Target, MKTSFQPLITNQTHSLFLGTLPSEKSLDKQQYYAHPQNKFWRLFYAVFNKTYEENYLKRIEFLQEKGFGLWDVLHTAEREGSLDTAIKNYELNDFEGLLKKYPSIKQLYFTSKQAYLWYYKHYKNNLEVALIVLASPSPANARLSYEQKLEDWKLKMKL
Starting binder, MELTPKERLDAALMKMFMIADKYDVAMVIRFKKNTVTVTFAKGGERLILEIAKTDPNPEKYVEEVQKWAEQ

Folding the sequences together gives this model.
């Protein structure tokens, strides 16, 4: 049984980044997007034309200052052996409750297609928020270069 | 027995996502009270659809997106 982190959200948050579940590296470090080859943080800084910050807590402060938050779509899930696509006994996080608590959130940015598909299967168009799927910052997304991912993020975050 | 307008719109939006994914087209969905606005973007061009949630035939927009994405 794997459990997602608590949301990192303030009353100033207008946009929420969403993955499916924390990676093994993120769970080990108790940090969002902790894998050394994950480009999430470098992409985020680059979108705002700012120099990358090495300190995680300062990165969280910068992200929150820009009005962004962090969470994941699944609250809990079990994965069988080598079959990641055979997730069983999952629970989604309660986005209806979250948006009532933080009504300033107007945009959901999915950092993977799978996160979007899990969300849409359950919530569809029931909540009044924008839905945007970003090029995945994960090292598993080898189809796109860093520069292509950055171009994608800059375009979609302005739409 | 028949799909409701909401169910047809939900299905149409999923089809639009599959098209956008296939053709590497940016897609943003905004759910409002009575409408859904869907913006597509590629190579400096945009397609913006404003769809009433009660539209009886949202499938027509799927065809429009397909044609636009193929260009």
């Amino acid at each position: 049984m794997k459990t997602s982190f608590q949301p990192l959200i303030t009353n100033q948050t207008h946009s929420l980044f969403l993955g499916t579940l924390p990676s093994e590296k993120s769970l080990d470090k108790q940090q969002y997007y902790a894998h050394p080859q994950n480009k999430f943080w470098r992409l985020f800084y680059a979108v705002f034309n700012k120099t990358y910050e090495e300190n995680y807590l300062k990165r969280i402060e910068f992200l929150q200052e820009k009005g962004f938050g962090l969470w994941d779509v699944l609250h809990t899930a079990e994965r069988e052996g080598s079959l990641d696509t055979a997730i069983k006994n999952y629970e989604l996080n309660d986005f209806e409750g979250l948006l009532k608590k933080y009504p300033s959130i107007k945009q959901l940015y999915f950092t993977s297609k799978q996160a979007y598909l899990w969300y849409y299967k359950h919530y569809k168009n029931n909540l009044e928020v924008a839905l945007i799927v970003l090029a995945s910052p994960s090292p598993a997304n080898a189809r796109l270069s860093y520069e292509q991912k950055l171009e994608d993020w800059k375009l979609k975050m302005k739409l | 027995m028949e799909l409701t307008p909401k169910e047809r719109l939900d299905a149409a939006l999923m089809k639009m996502f599959m098209i956008a994914d296939k053709y590497d087209v940016a897609m943003v969905i905004r759910f409002k009270k009575n409408t859904v606005t869907v913006t597509f973007a590629k190579g400096g061009e945009r397609l913006i659809l404003e769809i009433a949630k009660t539209d009886p035939n949202p499938e027509k927009y799927v065809e429009e997106v397909q044609k636009w994405a193929e260009q």

The target is DNA-deoxyinosine glycosylase from Flavobacteriaceae. Everything reported here, the structures and the effects on binding alike, is computed; nothing comes from a measurement.

Let us begin with Asp10, in the binder's first helix. Its backbone hydrogen-bonds to the target's Tyr120, and the residue also rests against the target's Lys124 and hydrogen-bonds to its Asn125. Should D10T be considered a gain-of-binding variant?

Prediction: Yes, it gains binding, and the mutant becomes the best design so far. Thr10 keeps the backbone bond and the contact with Lys124, adds contact with Tyr120, and gives up the bond to Asn125. Elsewhere, the binder's Lys6 now meets Asn125, and the backbone of its Phe31 bonds with that of the target's Val129. Perhaps a small, uncharged but still polar residue suits this spot.

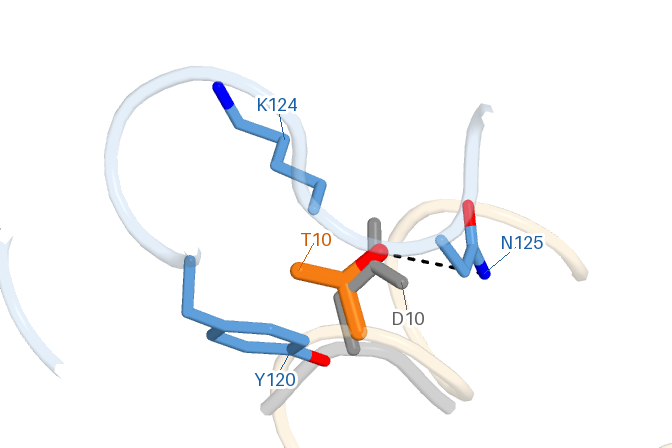
Close-up of D10T, with the old side chain in gray, the new one in orange and the target's Tyr120, Lys124 and Asn125 in blue. The close-ups each come from a single predicted structure, whose polar contacts are dashed; the discussion ignores those that don't recur across predictions.

Now three mutations at once. In the binder's first helix, Phe17 lies against the target's Lys113, Tyr116, Leu117 and Val133. In its first strand, Arg30 covers the target's Ala130 and hydrogen-bonds to the backbone of Leu159, which Arg46 in the third strand also touches. Would you be so kind as to tell me whether the F17P/R30E/R46H mutant binds more tightly or more loosely than the best design so far?

Prediction: Far more loosely, unfortunately, so the best design so far stays as it is. The model cannot place this mutant reliably, so there are no new contacts to read. Proline tends to break helices, which may contribute, but the three mutations cannot be told apart.

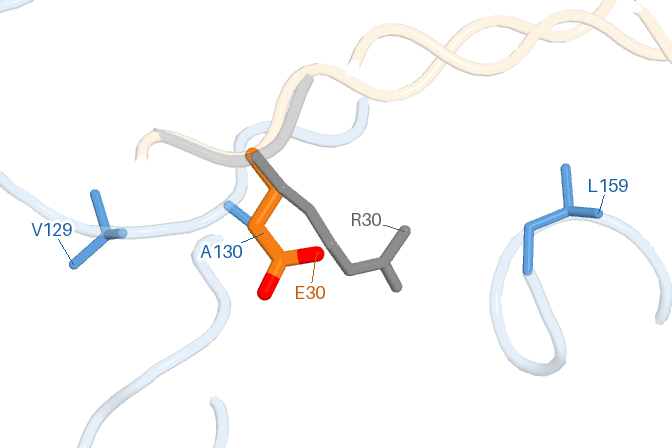
Close-up of R30E, laid onto the earlier design's pose, near the target's Val129, Ala130 and Leu159.

What about the binder's Phe31, in the first strand? Its ring sits against the target's Asn125 and Leu131, while its backbone pairs with that of Val129. Would the F31R mutant be a stronger or a weaker candidate for binding the target?

Prediction: Much weaker, it seems, and it is set aside. Arg31 finds new partners: hydrogen bonds to the backbones of the target's Asn125 and Asn126, and a salt bridge with Glu128. But contact with Leu131 and the backbone pairing with Val129 disappear, and the binder's Lys6, Ala26 and Ala41 each lose a contact. The likely lesson is that the new polar bonds don't repay the loss of a greasy ring.

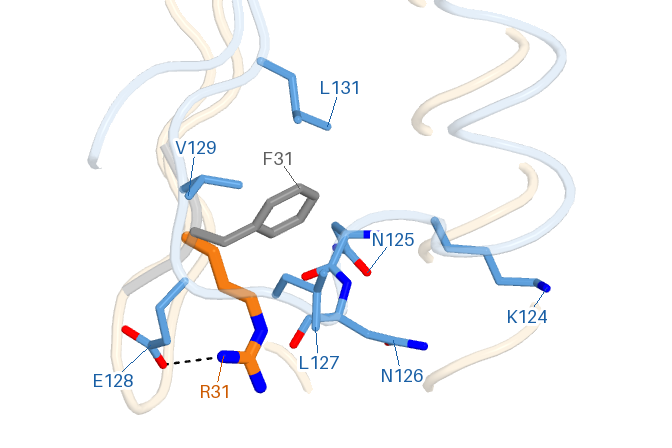
Close-up of F31R with the target's Lys124, Asn125, Asn126, Leu127, Glu128, Val129 and Leu131.

Back to Phe17, still against the target's Lys113, Tyr116, Leu117 and Val133, and now with company. The binder's Ala26, in the first strand, touches the target's Leu155 and Lys156; its Lys32, in a loop, only grazes Glu128. In a hypothetical where the best design so far acquires F17L/A26S/K32M, which direction does binding move?

Prediction: Sharply downward, most likely, and the mutant is not kept. Again no dependable placement emerges. Leucine is greasy like phenylalanine but smaller and without the ring, so contact at position 17 may suffer; still, the blame can't be assigned to any one mutation.

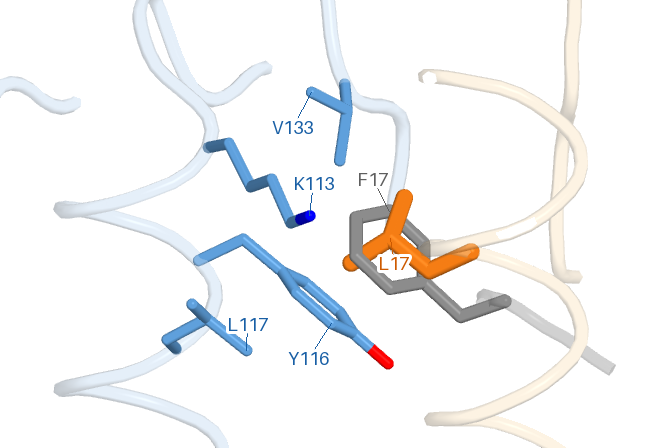
Close-up of F17L with the target's Lys113, Tyr116, Leu117 and Val133.

Consider the binder's Ile29, in the first strand. The only contact it shows is through its backbone, paired with that of the target's Leu131. Should I29A be considered a gain-of-binding variant?

Prediction: No, binding is neutral, and the best design so far remains in place. Ala29 keeps the same backbone pairing. Isoleucine's larger side chain was probably adding little here.

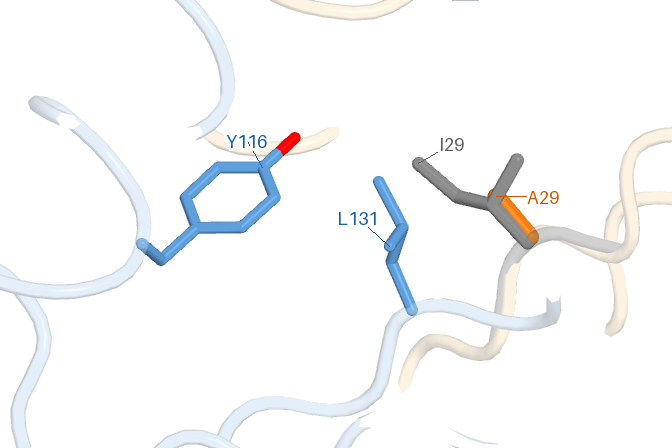
Close-up of I29A with the target's Tyr116 and Leu131.

If arginine is one polar option at position 31, glutamine is another, without the charge. Phe31 still touches the target's Asn125 and Leu131 and pairs with Val129 through its backbone. Does the F31Q mutant bind more tightly or more loosely than the best design so far?

Prediction: Much more loosely, unfortunately, and it goes no further. Gln31 hydrogen-bonds to the backbone of Asn125 and touches Glu128, but loses Leu131 and the pairing with Val129. Three other binder residues gain contacts with the target, Leu13, Ile29 and Arg30, while Lys6 and Ala41 lose theirs. As with arginine, the missing aromatic ring is the probable cost.

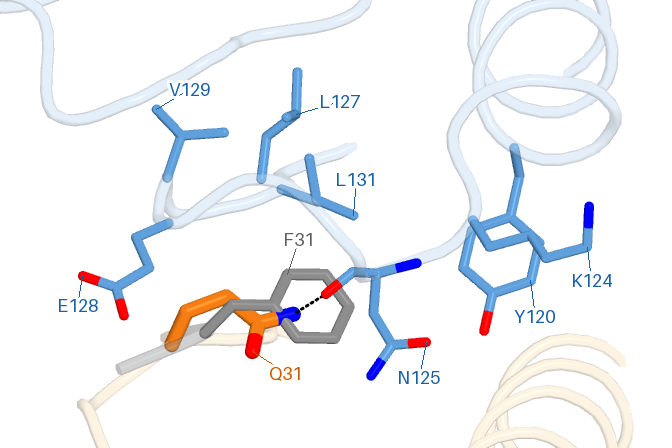
Close-up of F31Q with the target's Tyr120, Lys124, Asn125, Leu127, Glu128, Val129 and Leu131.

Here is another triple. The binder's Lys6, in the first helix, touches the target's Asn125 and hydrogen-bonds to Asn126. Ile29 offers its backbone pairing with Leu131, and Arg30 covers Ala130 while bonding to the backbone of Leu159. Would the K6S/I29W/R30L mutant be a stronger or a weaker candidate?

Prediction: Far weaker, it seems, so nothing is carried forward. The model gives no trustworthy placement. Leucine cannot replace arginine's hydrogen bond, and tryptophan is much bulkier than isoleucine; either may matter, but the trial doesn't separate them.

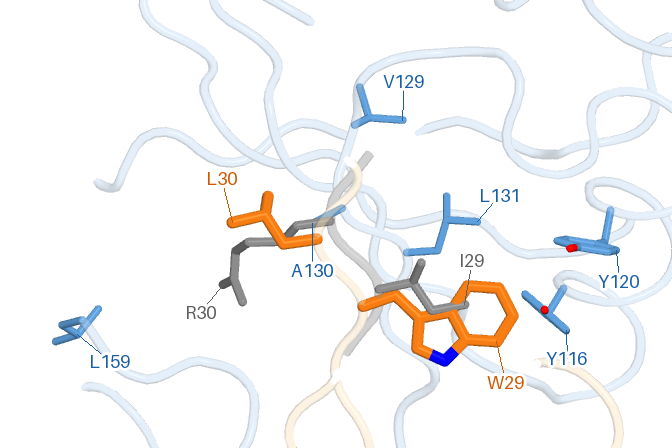
Close-up of I29W and R30L with the target's Tyr116, Tyr120, Val129, Ala130, Leu131 and Leu159.

Next comes the binder's Met14, in the first helix, lying against the target's Leu117 and Tyr120. In a hypothetical where the best design so far acquires M14V, which direction does binding move?

Prediction: Downward, most likely, and the mutation is dropped. Val14 still reaches Tyr120 but not Leu117, and the backbone bond from the binder's Thr10 to Tyr120 is lost as well. Valine is the smaller side chain, and probably fills this space less well.

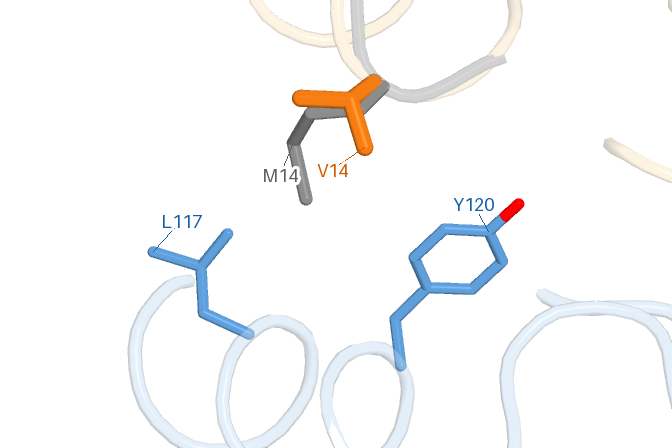
Close-up of M14V with the target's Leu117 and Tyr120.

Now the binder's Lys33, in a loop, where it makes only passing contact with the target's Glu128. Should K33H be considered a gain-of-binding variant?

Prediction: No, binding is neutral, and the best design so far is unchanged. His33 makes the same slight contact with Glu128. A residue so loosely engaged probably has little to lose.

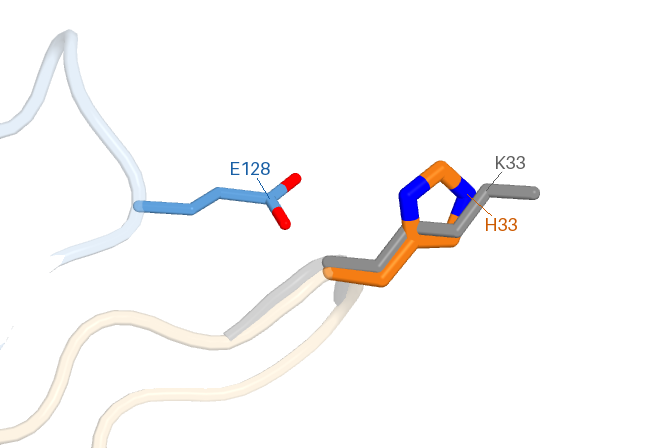
Close-up of K33H with the target's Glu128.

Suppose K33H returns with two partners. The binder's Leu9, in the first helix, brushes the target's Tyr120 and Asn125, and Met14 lies against Leu117 and Tyr120. Does the L9N/M14R/K33H mutant bind more tightly or more loosely than the best design so far?

Prediction: Far more loosely, unfortunately, and it is rejected. Asn9 gains a hydrogen bond to Asn125, but Arg14 loses Leu117 and only skims Tyr120; Phe31's backbone pairing with Val129 goes too. K33H is neutral alone, so suspicion falls on the other two. A charged arginine is probably a poor stand-in for greasy methionine, though L9N may share the blame.

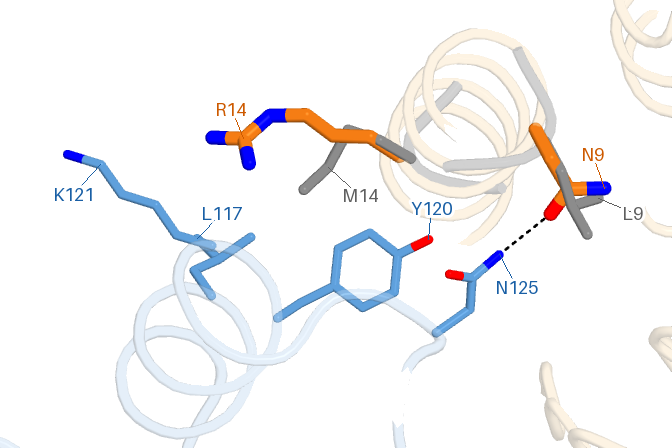
Close-up of L9N and M14R with the target's Leu117, Tyr120, Lys121 and Asn125.

Then what of Leu9 by itself, with its light contacts to the target's Tyr120 and Asn125? Would the L9W mutant be a stronger or a weaker candidate for binding the target?

Prediction: Much weaker, it seems, and it is not adopted. Trp9 has the same light contacts, and the only listed loss is Lys6's touch on Asn125. Tryptophan's bulk may be hard to fit, but the contacts alone don't explain so large a drop.

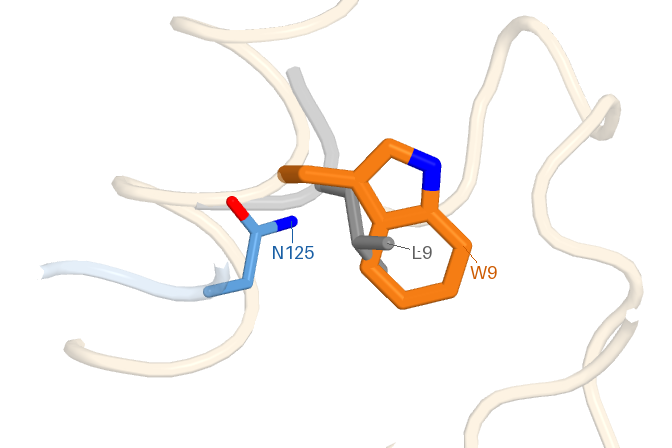
Close-up of L9W with the target's Asn125.

Three greasy positions change together in the next mutant. The binder's Val28, in the first strand, meets the target's Ile132 and Leu159; Phe31 meets Asn125 and Leu131 and pairs with Val129; Ala41, in the second strand, meets Leu155 and Leu159. If the best design so far acquires V28I/F31Y/A41E, which direction does binding move?

Prediction: Steeply downward, most likely, so the mutant is left behind. No reliable placement is found. Glutamate puts a negative charge where alanine met two leucines, a plausible problem, but not one this trial isolates.

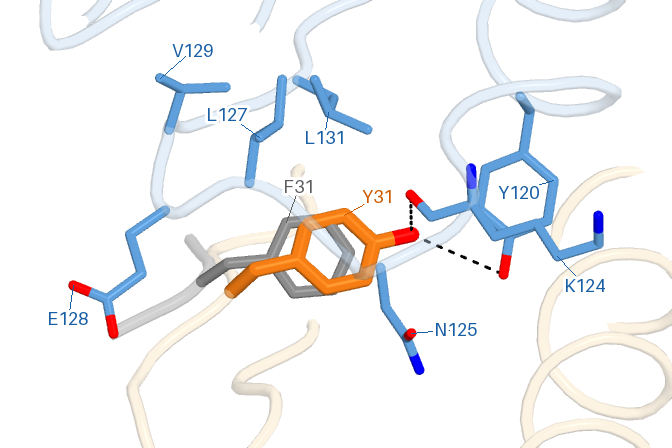
Close-up of F31Y with the target's Tyr120, Lys124, Asn125, Leu127, Glu128, Val129 and Leu131.

Let us revisit three familiar positions. Thr10 bonds to the target's Tyr120 through its backbone and touches Tyr120 and Lys124; Met14 meets Leu117 and Tyr120; Ile29 has its backbone pairing with Leu131. Should T10D/M14L/I29Q be considered a gain-of-binding variant?

Prediction: Yes, it gains binding, and all three mutations enter the best design so far. Asp10 regains its hydrogen bond to Asn125, and Leu14 keeps Tyr120 but not Leu117. Gln29 keeps the backbone pairing and adds contact and a hydrogen bond with Tyr116. The binder's Lys53 also bonds to the backbone of Asn125, while Lys6 loses its touch there. Glutamine's polar side chain offers a bond that isoleucine's cannot, a likely help, but the credit stays shared.

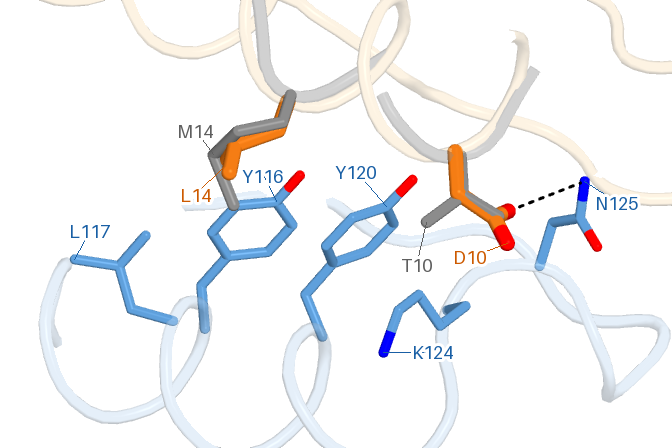
Close-up of T10D and M14L with the target's Tyr116, Leu117, Tyr120, Lys124 and Asn125.

Can the new Gln29 be exchanged, along with two neighbors at the interface? It bonds to the target's Tyr116 and pairs with Leu131; Phe17 covers Lys113, Tyr116, Leu117 and Val133; Arg30 covers Ala130 and bonds to the backbone of Leu159. Does the F17G/Q29W/R30K mutant bind more tightly or more loosely than the best design so far?

Prediction: Far more loosely, unfortunately, and the mutant is discarded. Its placement can't be trusted. Glycine has no side chain to replace the phenylalanine ring, which probably hurts, but the other two mutations may hurt as well.

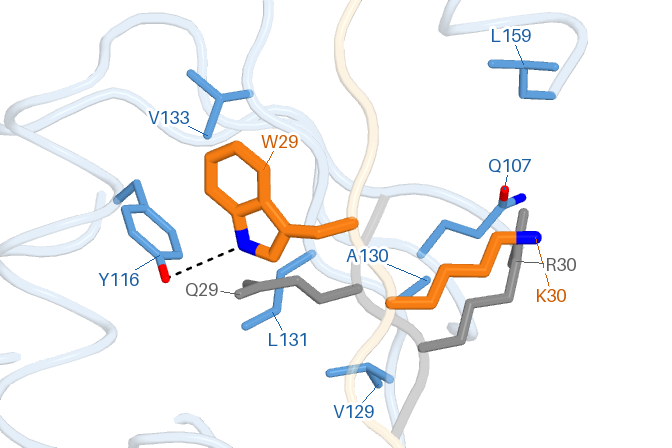
Close-up of Q29W and R30K with the target's Gln107, Tyr116, Val129, Ala130, Leu131, Val133 and Leu159.

Asp10 is back, with its backbone bond to the target's Tyr120, its contact with Lys124 and its hydrogen bond to Asn125. What if it turns greasy? Would the D10L mutant be a stronger or a weaker candidate?

Prediction: Weaker, it seems, and aspartate stays. Leu10 keeps the backbone bond and touches Tyr120, Lys124 and Asn125, but the hydrogen bond to Asn125 is gone. Leu14, Phe17 and Gln29 each lose a contact too. Leucine's side chain can neither hydrogen-bond nor offer lysine an opposite charge, which probably counts against it.

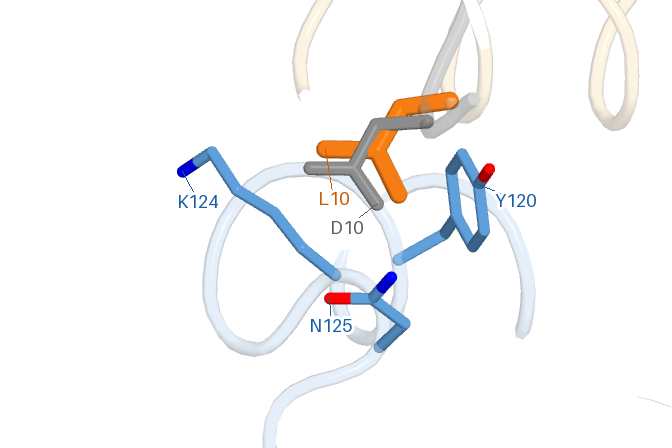
Close-up of D10L with the target's Tyr120, Lys124 and Asn125.

Look again at Leu14, against the target's Tyr120; Phe17, against Lys113, Tyr116, Leu117 and Val133; and Gln29, bonded to Tyr116 and paired with Leu131. In a hypothetical where the best design so far acquires L14M/F17Y/Q29T, which direction does binding move?

Prediction: Downward, most likely, and none of the three is kept. Met14 regains Leu117, but Tyr17 loses both Lys113 and Leu117, and Thr29 retains only the backbone pairing. Lys53's bond to Asn125 also goes. Threonine is shorter than glutamine, which may explain the lost Tyr116 bond; how the cost divides is unknown.

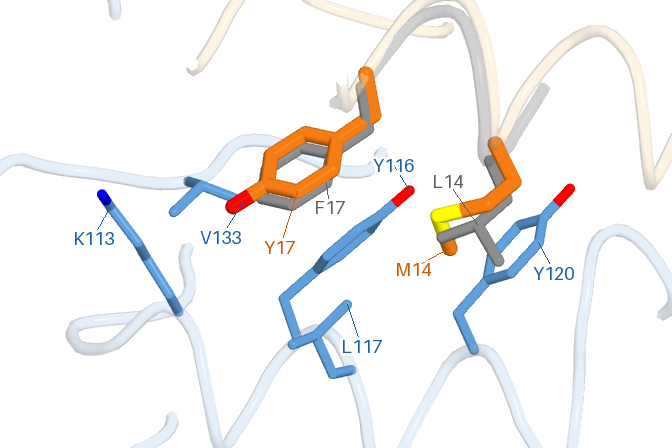
Close-up of L14M and F17Y with the target's Lys113, Tyr116, Leu117, Tyr120 and Val133.

Suppose Gln29, with its bond to the target's Tyr116 and its pairing with Leu131, reverts to isoleucine, while Glu45 and Glu50 change in the binder's third strand, where neither has a lasting contact with the target. Should Q29I/E45K/E50T be considered a gain-of-binding variant?

Prediction: No, it loses binding, and the best design so far holds. Ile29 keeps only the backbone pairing, and Lys53 again loses Asn125. Positions 45 and 50 still make no steady contact. Losing glutamine's polar bond is the likeliest reason, though the other two mutations are not ruled out.

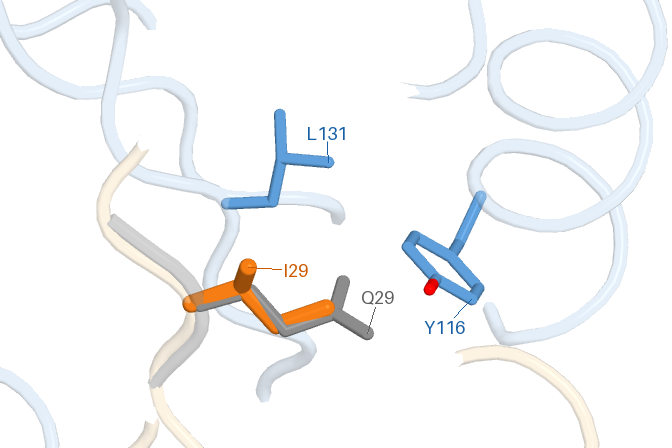
Close-up of Q29I with the target's Tyr116 and Leu131.

One more question about Asp10, which bonds to the target's Tyr120 and Asn125 and rests against Lys124. Does the D10E mutant, with the same charge on a longer side chain, bind more tightly or more loosely than the best design so far?

Prediction: Neither; it binds about as well, so aspartate is retained. Glu10 keeps Tyr120 and Lys124 but loses the bond to Asn125, while the binder's Leu13 gains contact with Asn125. Keeping the negative charge near Lys124 may be enough.

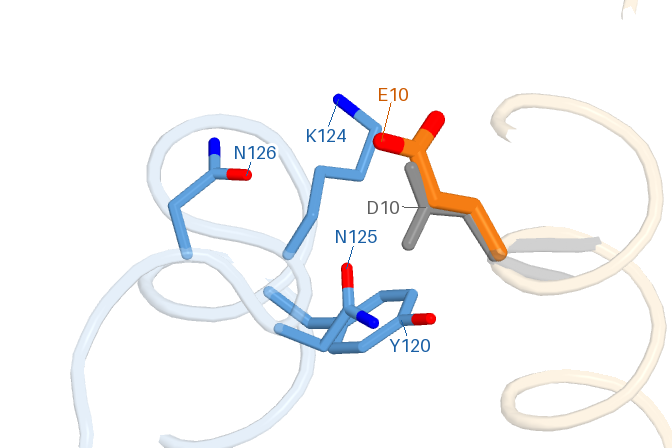
Close-up of D10E with the target's Tyr120, Lys124, Asn125 and Asn126.

Finally, take Lys6, hydrogen-bonded to the target's Asn126; Leu13, in the same helix, grazing Tyr116, Tyr120 and Asn125; and Gln29, with its Tyr116 bond and Leu131 pairing. Would the K6M/L13I/Q29R mutant be a stronger or a weaker candidate?

Prediction: Much weaker, it seems, and it is turned down. Arg29 bonds to Asn125 and to the backbone of Val129, but gives up Tyr116. Met6 loses its hydrogen bond, Ile13 settles on Tyr120, and Phe31, Ala41 and Lys53 all lose contacts. Methionine can't supply lysine's charge or hydrogen bond, one possible cost among three.

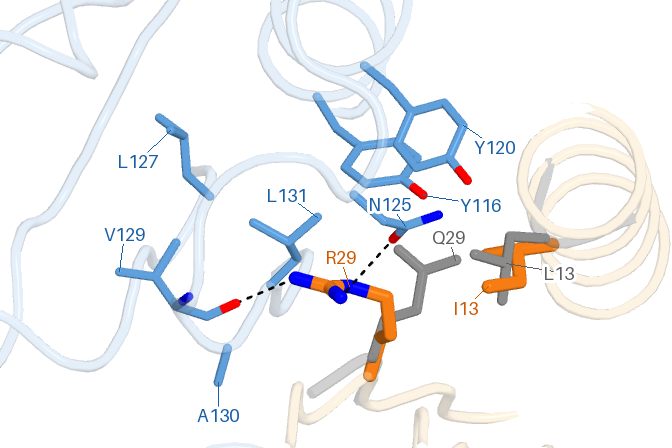
Close-up of L13I and Q29R with the target's Tyr116, Tyr120, Asn125, Leu127, Val129, Ala130 and Leu131.

The overall best is therefore the mutant that brought in T10D/M14L/I29Q. Since position 10 is back to aspartate, it differs from the starting binder only by M14L/I29Q, and it is predicted to bind far better.

Final design, MELTPKERLDAALLKMFMIADKYDVAMVQRFKKNTVTVTFAKGGERLILEIAKTDPNPEKYVEEVQKWAEQ

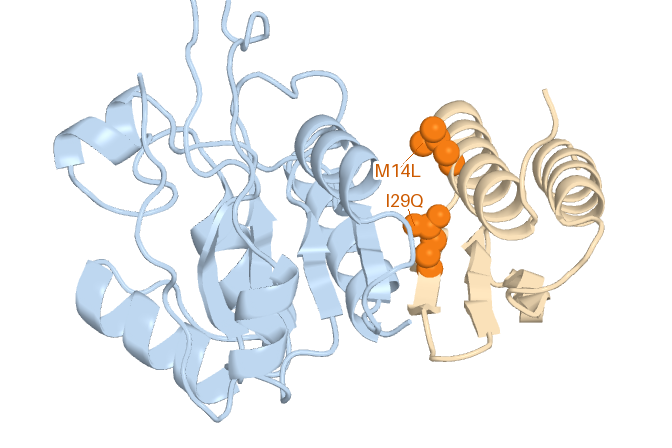
The whole final complex, with the target in pale blue, the binder in pale orange and the side chains that differ from the start, Leu14 and Gln29, as orange spheres.

So what does this target want from a binder? The predictions most clearly favor phenylalanine at position 31, against the target's Asn125 and Leu131: arginine and glutamine each cost a great deal there on their own. Phe17 looks similarly valuable over Tyr116 and Leu117, but every replacement came with other mutations.

At position 10, near Lys124, they favor a polar side chain. Aspartate and glutamate look equivalent, threonine did well in the starting design, and leucine costs binding. Position 14 calls for a greasy side chain with more reach than valine; leucine serves in the best design. At position 29, glutamine's bond to Tyr116 looks useful, though its benefit was never isolated; alanine merely matched isoleucine.

Arg30, Ala26, Val28 and Ala41 line the patch around Ala130, Ile132, Leu155 and Leu159. Changes there appeared only in failing combinations, so leaving them alone is the cautious choice. Asp21 and Asp24, whose salt bridges reach Lys113 and Arg143, were never tested.

What should be avoided? Tryptophan at position 9, polar replacements for Phe31, and probably proline or glycine within the helix at position 17. Position 33 looks free to vary, at least to histidine.